Side-chain swaps in an antibody Fv directed at a DUF6883 protein

The starting design is an antibody Fv, made of heavy-chain (HC) and light-chain (LC) variable domains, set against a bacterial DUF6883 domain-containing protein. All structures and binding effects described here are predicted by computation, and none has been measured.

Target: MRIRPDATISRDKLVKYLLVSRPWDDKSVFLSRAGYTLANPDDLEHAIRELAASVGASEDARNEYGVFWRVEGELVGPLARLAVELIWMRRQINERFPFVALKPRRVPKKPAKPGDSHVA

Starting design: VH: QVQLVQSGAEVKKPGASVKVSCKASGYTFTEYFAVWVRQAPGQGLEWMGDLNPYDGLTFYSENFKGRVTMTRDTSTSTVYMELSSLRSEDTAVYYCARLGNDLDWGLHWGQGTLVTVSS VL: DIQMTQSPSSLSASVGDRVTITCQASQDIDDDLSWYQQKPGKAPKLLIYYADFLEDGVPSRFSGSGSGQDYTLTISSLQPEDFATYYCLQLASLPETFGQGTKLEIK

Computed backbone of the complex, before any changes:
């Protein structure tokens, strides 16, 4: 399943969640490596939309308000590419796909061996 | 349980400043934005600004920019709002609130602090 | 700035009635809307966030719906303790903005 190209992202999610310092799971340091800061939130929004449009989503979880979908891939930023997971929610009440979260994704540097479970 | 306890009511003269405190408990203080909202008598709610307690980042309403300063003390889990150059139209109840994160994107409010500005 | 227009400004209803309050945003706010109940002399209380998520401890007679620019708070069977002013808040974009409020009174 693909996230719709017209899926929307709250601006406050960008400037008060993704691009701000936090005591844990601080995404702003990670995102700054690709050139995303509070100075260019539109660039991040565009990159998230492009990634979500370019790869298929897989079901992540469900609750009484909808179904969570995961998109895995790379954000293409001004300075670098970042491996990420994007979490979207298909809303039961209106069938929209609001953006929920971004998580860094570790990409293995070498091919995995049989029995090697180091994947993050 | 989220709990925000604000300082007591204040009476000020025009031209003075007021500093309202808001002590947080029941959650990790630095993990969530603090929000300040005011309500003039008989009126609706007016956003004043936000503060990230982790690093002190602020977003101020243009209506109050230049007169409002928001700070915090992480050692006491307390946020502060200071409003300067007070006018009679600044008479209001001032609320602090905690903004949730991720899916919990809503406000949990303190009890409010009445500030009266009169000659 | 995103402007939030609530309707109606005031409403009289009887215990047991179904009550509907609406908020219209001046642009798409992507479900990033919350509803608050405020009783006289008290702080606002969160009822609904993300358009339809019910806050823990809020009675199930409260529900939220809507999308895009148009959102609705519904009380399915009005109780005496539901007299209050109700506010919506958009958290999609700075500056965050409230609706002007809807005062709910008993007939």
């Amino acid at each position: 399943m693909r996230i719709r190209p017209d899926a929307t992202i709250s601006r406050d999610k960008l400037v008060k969640y993704l691009l701000v310092s936090r005591p844990w799971d601080d995404k702003s340091v990670f995102l700054s490596r690709a050139g995303y800061t509070l100075a260019n939130p539109d660039d991040l929004e565009h990159a998230i939309r492009e990634l979500a449009a370019s790869v298929g989503a897989s079901e992540d979880a469900r609750n009484e308000y909808g179904v969570f979908w995961r998109v895995e891939g790379e954000l293409v930023g001004p300075l670098a590419r970042l491996a990420v997971e994007l979490i979207w929610m298909r809303r039961q009440i209106n069938e929209r796909f609001p953006f929920v979260a971004l998580k860094p994704r570790r990409v293995p540097k070498k091919p995995a061996k049989p029995g090697d479970s180091h994947v993050a | 349980q989220v709990q925000l306890v604000q300082s007591g009511a204040e009476v000020k003269k025009p031209g003075a400043s007021v500093k309202v405190s808001c002590k947080a408990s029941g959650y990790t203080f630095t993990e969530y934005f603090a929000v300040w909202v005011r309500q003039a008598p008989g009126q609706g709610l007016e956003w004043m600004g936000d503060l990230n307690p982790y690093d002190g980042l602020t977003f101020y309403s243009e209506n109050f920019k230049g007169r409002v300063t928001m700070t915090r003390d992480t050692s006491t889990s307390t946020v502060y709002m200071e409003l300067s150059s007070l006018r009679s139209e600044d008479t209001a109840v001032y609320y602090c609130a905690r903004l949730g994160n991720d899916l919990d994107w809503g406000l949990h409010w303190g009890q409010g602090t009445l500030v009266t500005v009169s000659s | 700035d995103i402007q939030m227009t609530q309707s109606p400004s005031s409403l009289s209803a009887s215990v047991g009635d179904r009550v509907t309050i609406t908020c219209q945003a001046s642009q798409d706010i992507d479900d990033d809307l919350s509803w608050y109940q405020q009783k006289p002399g008290k702080a606002p209380k969160l009822l609904i966030y993300y358009a339809d998520f019910l806050e823990d401890g809020v009675p199930s007679r409260f529900s939220g719906s809507g999308s895009g620019q148009d959102y609705t708070l519904t009380i399915s069977s009005l109780q005496p303790e539901d007299f209050a002013t109700y506010y919506c808040l958009q958290l999609a974009s700075l500056p965050e903005t409230f609706g002007q409020g809807t005062k709910l009174e008993i007939k």

Numbering runs sequentially along each chain rather than by an antibody scheme, and residues without HC or LC belong to the target.

The HC loops cover V20 through W24, while HC L103 reaches F68 and V100. The third LC loop hydrogen-bonds along S10 to D12, and the second lies against Y65, M89 and R91. Acidic side chains pair with basic ones on the target: HC D50 and LC E96 with K16, LC D31 and LC D52 with R91, and LC D28 and LC D30 with R96.

1. HC N52W replaces an asparagine in CDR-H2 that hydrogen-bonds to the backbone of S21. Predicted affinity is diminished versus the starting design, which is kept. The mutant cannot be placed reliably on the target. Tryptophan is probably too bulky to reproduce that close polar contact.

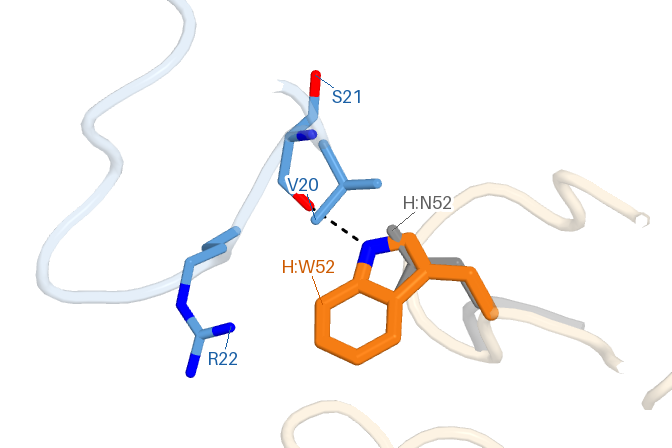
HC N52W beside V20, S21 and R22, with the old side chain gray, the new one orange and target residues blue. Only one of the repeated predictions is pictured each time, with dashes for its possible hydrogen bonds; the text follows the consensus of the predictions, so the two can differ.

2. HC D102G in CDR-H3 comes together with LC A92F in CDR-L3. The old residues bond through their backbones, the aspartate to K13 and the alanine to S10, R11 and D12. Applied to the starting design, the pair is predicted to favor binding, and both swaps are carried forward. The backbone bonds survive, and the new ring rests against I9 and S10. Added burial may help, but neither swap can be credited separately.

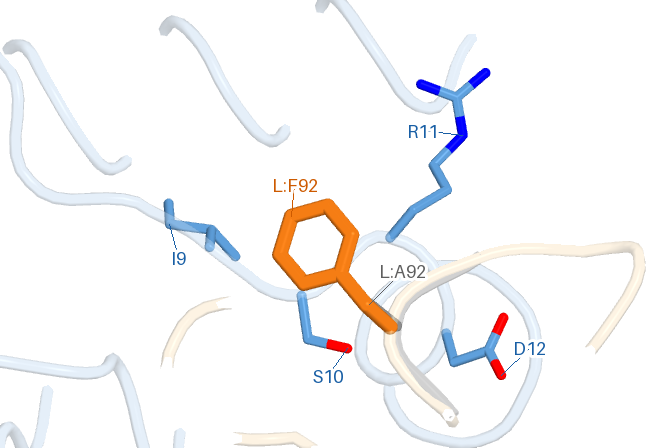
LC A92F with I9, S10, R11 and D12.

3. HC G102T puts a branched side chain on the new glycine, whose backbone bonds to K13. The computed result is a large loss of binding relative to the best design so far, so glycine stays. No dependable pose emerges. Threonine may crowd the site or restrict the shape of the loop.

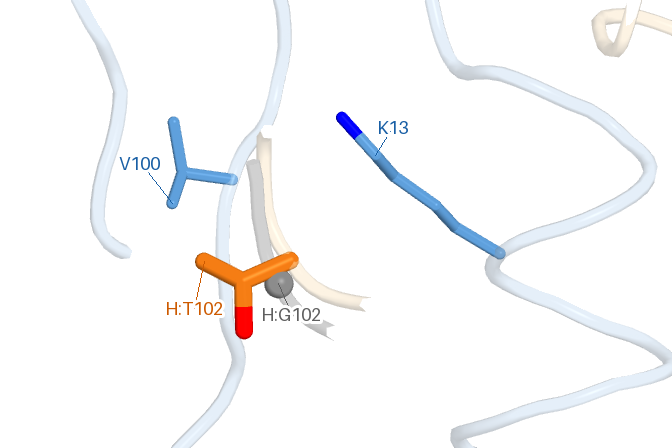
HC G102T near K13 and V100.

4. LC F53Y adds a hydroxyl to a CDR-L2 ring that touches Y65, M89 and R91. Once it is in the sequence, affinity is expected to be higher, and tyrosine is adopted. The ring still meets Y65 and now hydrogen-bonds to N63, a polar link that phenylalanine cannot offer and the likely source of the gain.

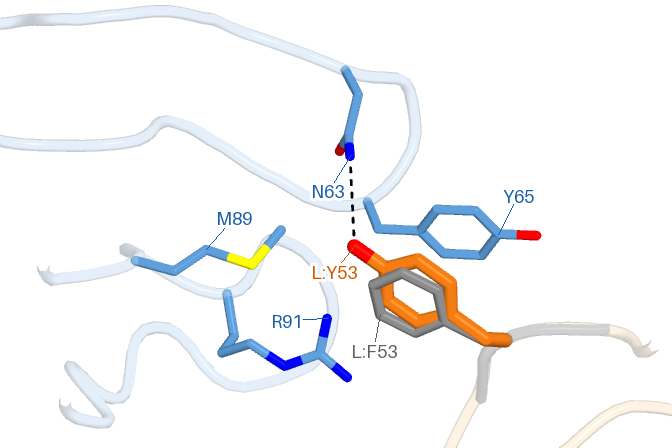
LC F53Y among N63, Y65, M89 and R91.

5. LC S93Y enlarges a CDR-L3 serine lying against R11. The swap is predicted to make a far looser binder than the best design so far and is dropped. The mutant's placement is uncertain. A large ring here could disturb the backbone bonds made by its neighbors, LC F92 and LC L94.

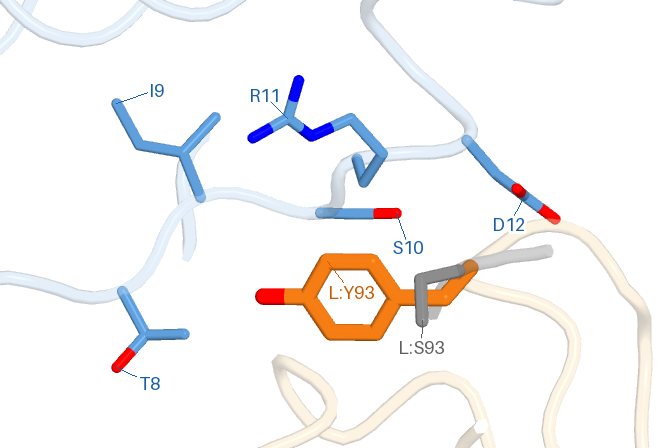
LC S93Y laid onto the earlier design's pose, beside T8 through D12.

6. HC F59D puts an acid in place of a CDR-H2 ring that contacts V15 and K16. With this swap, the modelled binder appears to hold the target less tightly, so phenylalanine remains. The aspartate finds no lasting partner, and HC L57 loses touch with L38. Despite the nearby lysine, this spot seems to need nonpolar surface more than another charge.

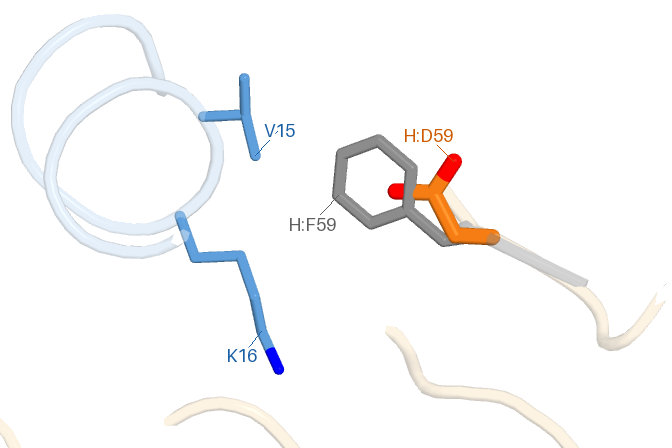
HC F59D next to V15 and K16.

7. HC D50R reverses the charge of a CDR-H2 residue salt-bridged to K16. Predicted affinity falls sharply versus the best design so far, and aspartate is retained. No trustworthy pose is found, plausibly because a longer, positive side chain turns attraction to K16 into repulsion.

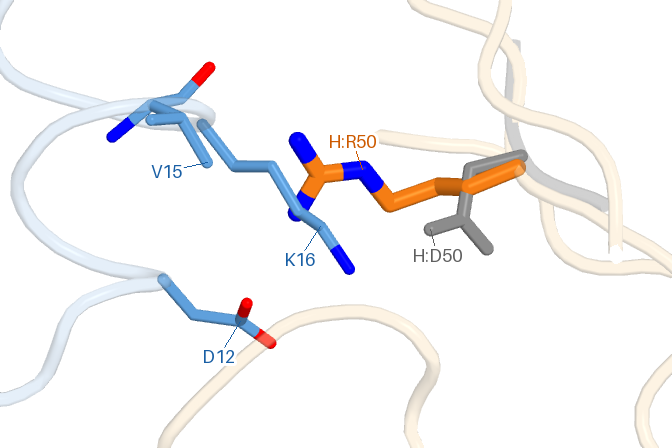
HC D50R laid onto the earlier design's pose, with D12, V15 and K16.

8. LC D31Q neutralizes and lengthens a CDR-L1 residue that forms a salt bridge with R91 and a hydrogen bond with N94. Applied to the best design so far, it strongly disfavors computed binding and is set aside. Glutamine keeps the N94 bond and still touches R91, but the salt bridge is gone, which suggests that the charge matters.

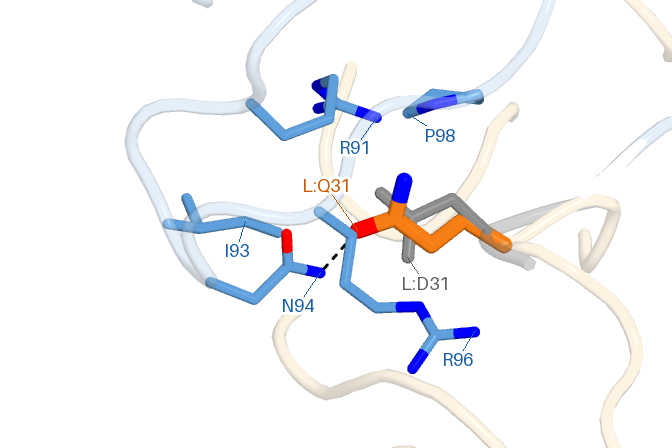
LC D31Q with R91, N94 and neighboring target residues.

9. HC E31M changes a CDR-H1 glutamate that by now only grazes R22, P23 and W24. The result is a predicted gain in binding over the best design so far, and methionine is carried forward. It settles against those same residues. Its flexible, nonpolar chain probably suits the proline and tryptophan rings better than a carboxylate does.

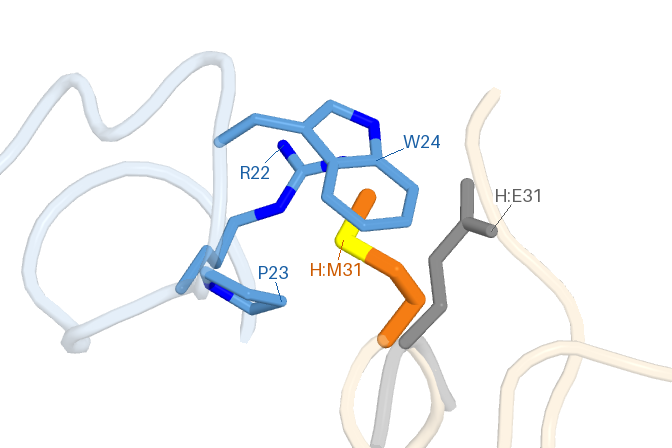
HC E31M beside R22, P23 and W24.

10. LC D30G removes a CDR-L1 side chain that contacts T8 and P98 and pairs with R96. Once glycine is in place, predicted affinity is higher, and the swap is kept. Glycine only brushes T8 and P98. Elsewhere HC L57 gains contact with V20 and HC F59 with V15, while LC Y53 loses M89. The local contacts do not explain the gain, though the Fv may seat itself a little differently.

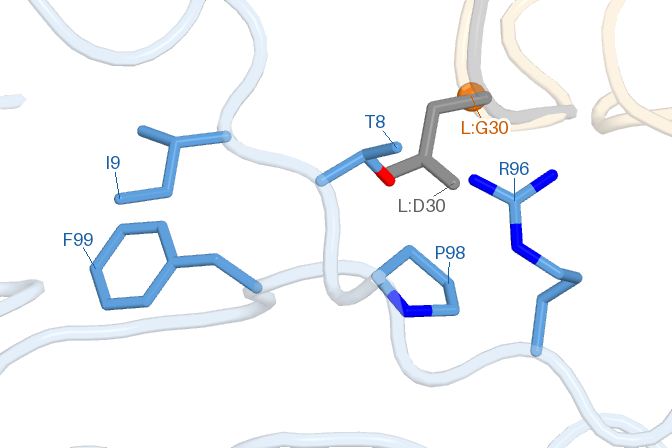
LC D30G with T8, I9, R96, P98 and F99.

11. LC G30K places a long, positive side chain where glycine skims T8 and P98. It is predicted to make the binder much looser than the best design so far, so glycine stays. The lysine touches T8 but lies near R49, and LC F92 loses contact with I9. Both bulk and charge repulsion may count against it.

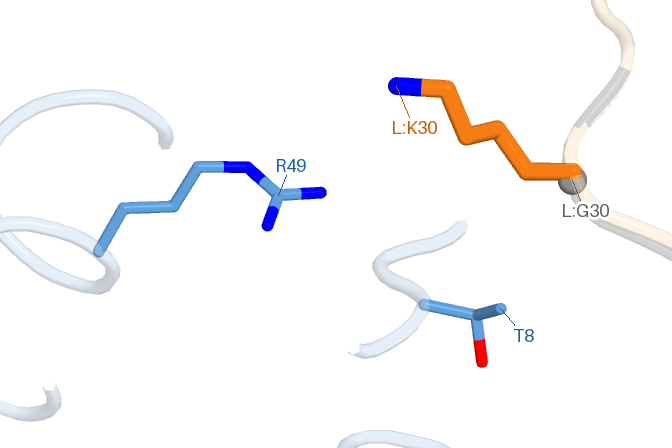
LC G30K with T8 and R49, the old binder laid onto the new pose.

12. HC F33R replaces a CDR-H1 ring that rests on K16 and V20. With arginine, the modelled binder appears to bind far less tightly, and the mutant is discarded. Its pose is unresolved. The swap presumably gives up nonpolar packing while bringing a positive charge toward K16.

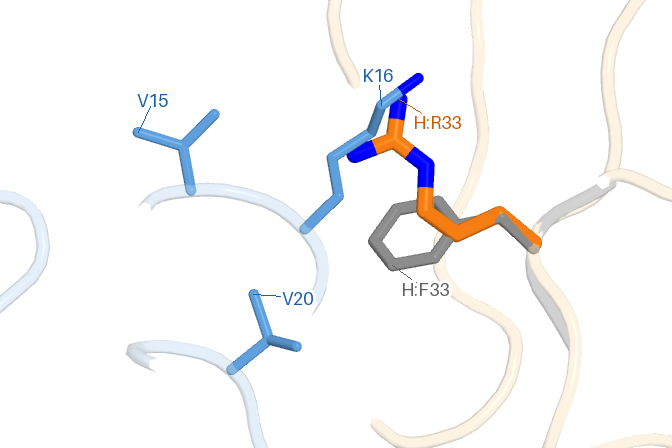
HC F33R laid onto the earlier design's pose, near V15, K16 and V20.

13. HC L103R introduces a charge where a CDR-H3 leucine meets F68 and V100. Predicted affinity is roughly retained from the best design so far, which keeps its leucine. Arginine makes no stable contact, HC G102 loses its bond to K13, and LC Y50 no longer packs against R91 and P98. New contacts may compensate: HC T30 reaches P23, and LC Y50 hydrogen-bonds to K13.

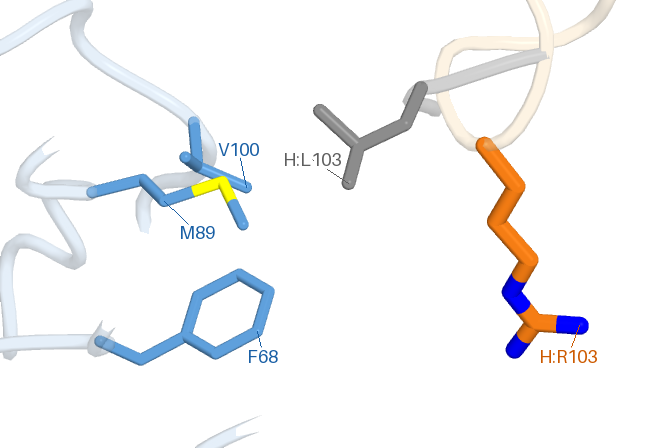
HC L103R with F68, M89 and V100.

14. HC M31E is combined with LC Y53R. The methionine lies along R22, P23 and W24, while the tyrosine bonds to N63 and touches Y65. Applied to the best design so far, the pair disfavors predicted binding, and neither is kept. Glutamate pairs with R22 and touches W24, and arginine keeps Y65 but lacks the N63 bond. Elsewhere LC Y50 gains M89 and LC S67 gains R96, whereas HC L103 loses F68 and LC D52 loses Y65. Each swap removes a residue favored earlier, so either could contribute.

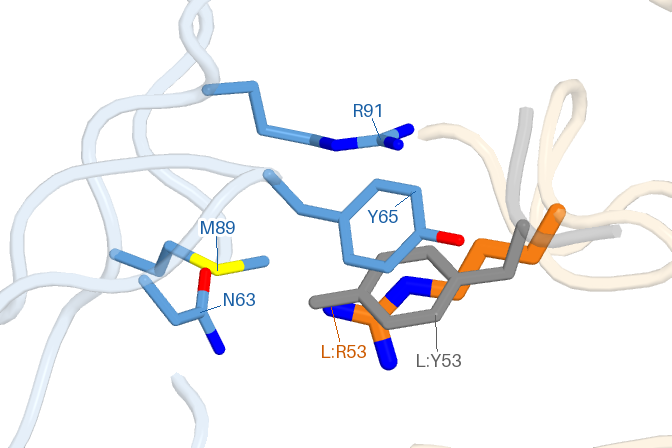
LC Y53R among N63, Y65, M89 and R91.

15. LC L54M alters a CDR-L2 leucine in marginal contact with Y65. The computed result for binding is near parity with the best design so far, and leucine stays. Methionine bonds to Y65 through its backbone, and LC Y53 gains contact with M89 and R91. Leucine makes the same bond in the starting design, so the choice between them probably matters little.

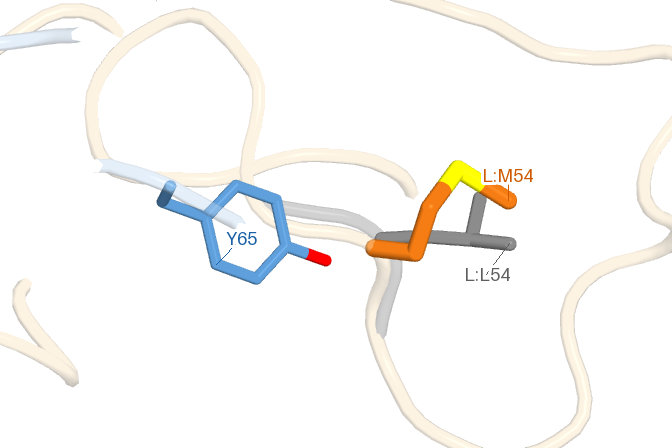
LC L54M beside Y65.

16. HC D50Q and LC D31N turn two acids into amides. The first acid pairs with K16, and the second pairs with R91 and bonds to N94. Once both swaps are in the sequence, affinity is expected to be far lower, so the aspartates remain. The mutant has no reliable pose. Losing the salt bridges is a likely cause, in line with mutants 7 and 8, although each swap's share is unknown.

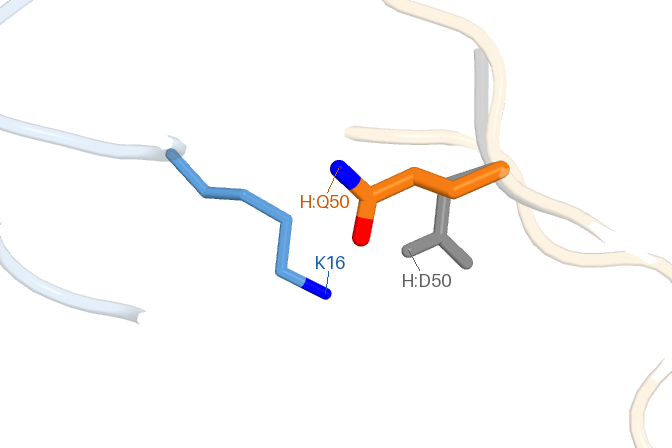
HC D50Q laid onto the earlier design's pose, next to K16.

The best design overall is mutant 10, which carries HC E31M, HC D102G, LC D30G, LC F53Y and LC A92F. It is predicted to bind far better than the starting design, and its interface is modelled with confidence.

Final design: VH: QVQLVQSGAEVKKPGASVKVSCKASGYTFTMYFAVWVRQAPGQGLEWMGDLNPYDGLTFYSENFKGRVTMTRDTSTSTVYMELSSLRSEDTAVYYCARLGNGLDWGLHWGQGTLVTVSS VL: DIQMTQSPSSLSASVGDRVTITCQASQDIGDDLSWYQQKPGKAPKLLIYYADYLEDGVPSRFSGSGSGQDYTLTISSLQPEDFATYYCLQLFSLPETFGQGTKLEIK

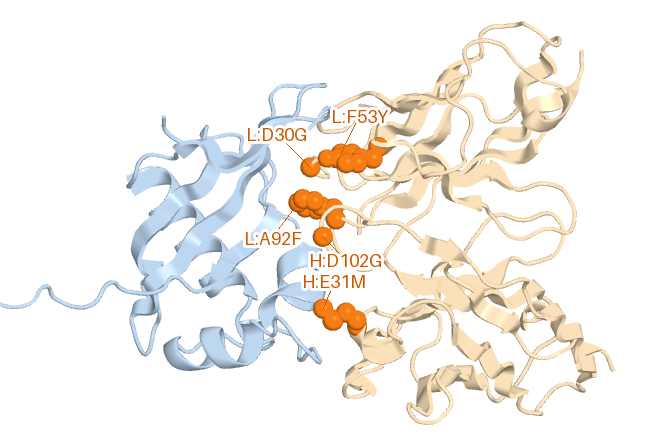
The whole final complex, with the target pale blue, the binder pale orange and side chains that differ from the start as orange spheres.

Against this target, the predictions favor acids at HC 50 and LC 31, facing K16 and R91, and aromatic rings at HC 33 and HC 59, around V15, K16 and V20. They also favor a compact asparagine at HC 52 for the S21 backbone, methionine at HC 31 along R22 to W24, and tyrosine at LC 53 for N63 and Y65. Phenylalanine at LC 92 and glycine at HC 102 are favored as a pair, and glycine does best of the residues tried at LC 30. HC 103 and LC 54 each tolerate the one swap tested.

The changes to avoid, by the same predictions, are positive charge near K16 or at LC 30, neutralizing the acids at HC 50 and LC 31, an acid at HC 59, large rings at HC 52 or LC 93, and a branched side chain at HC 102.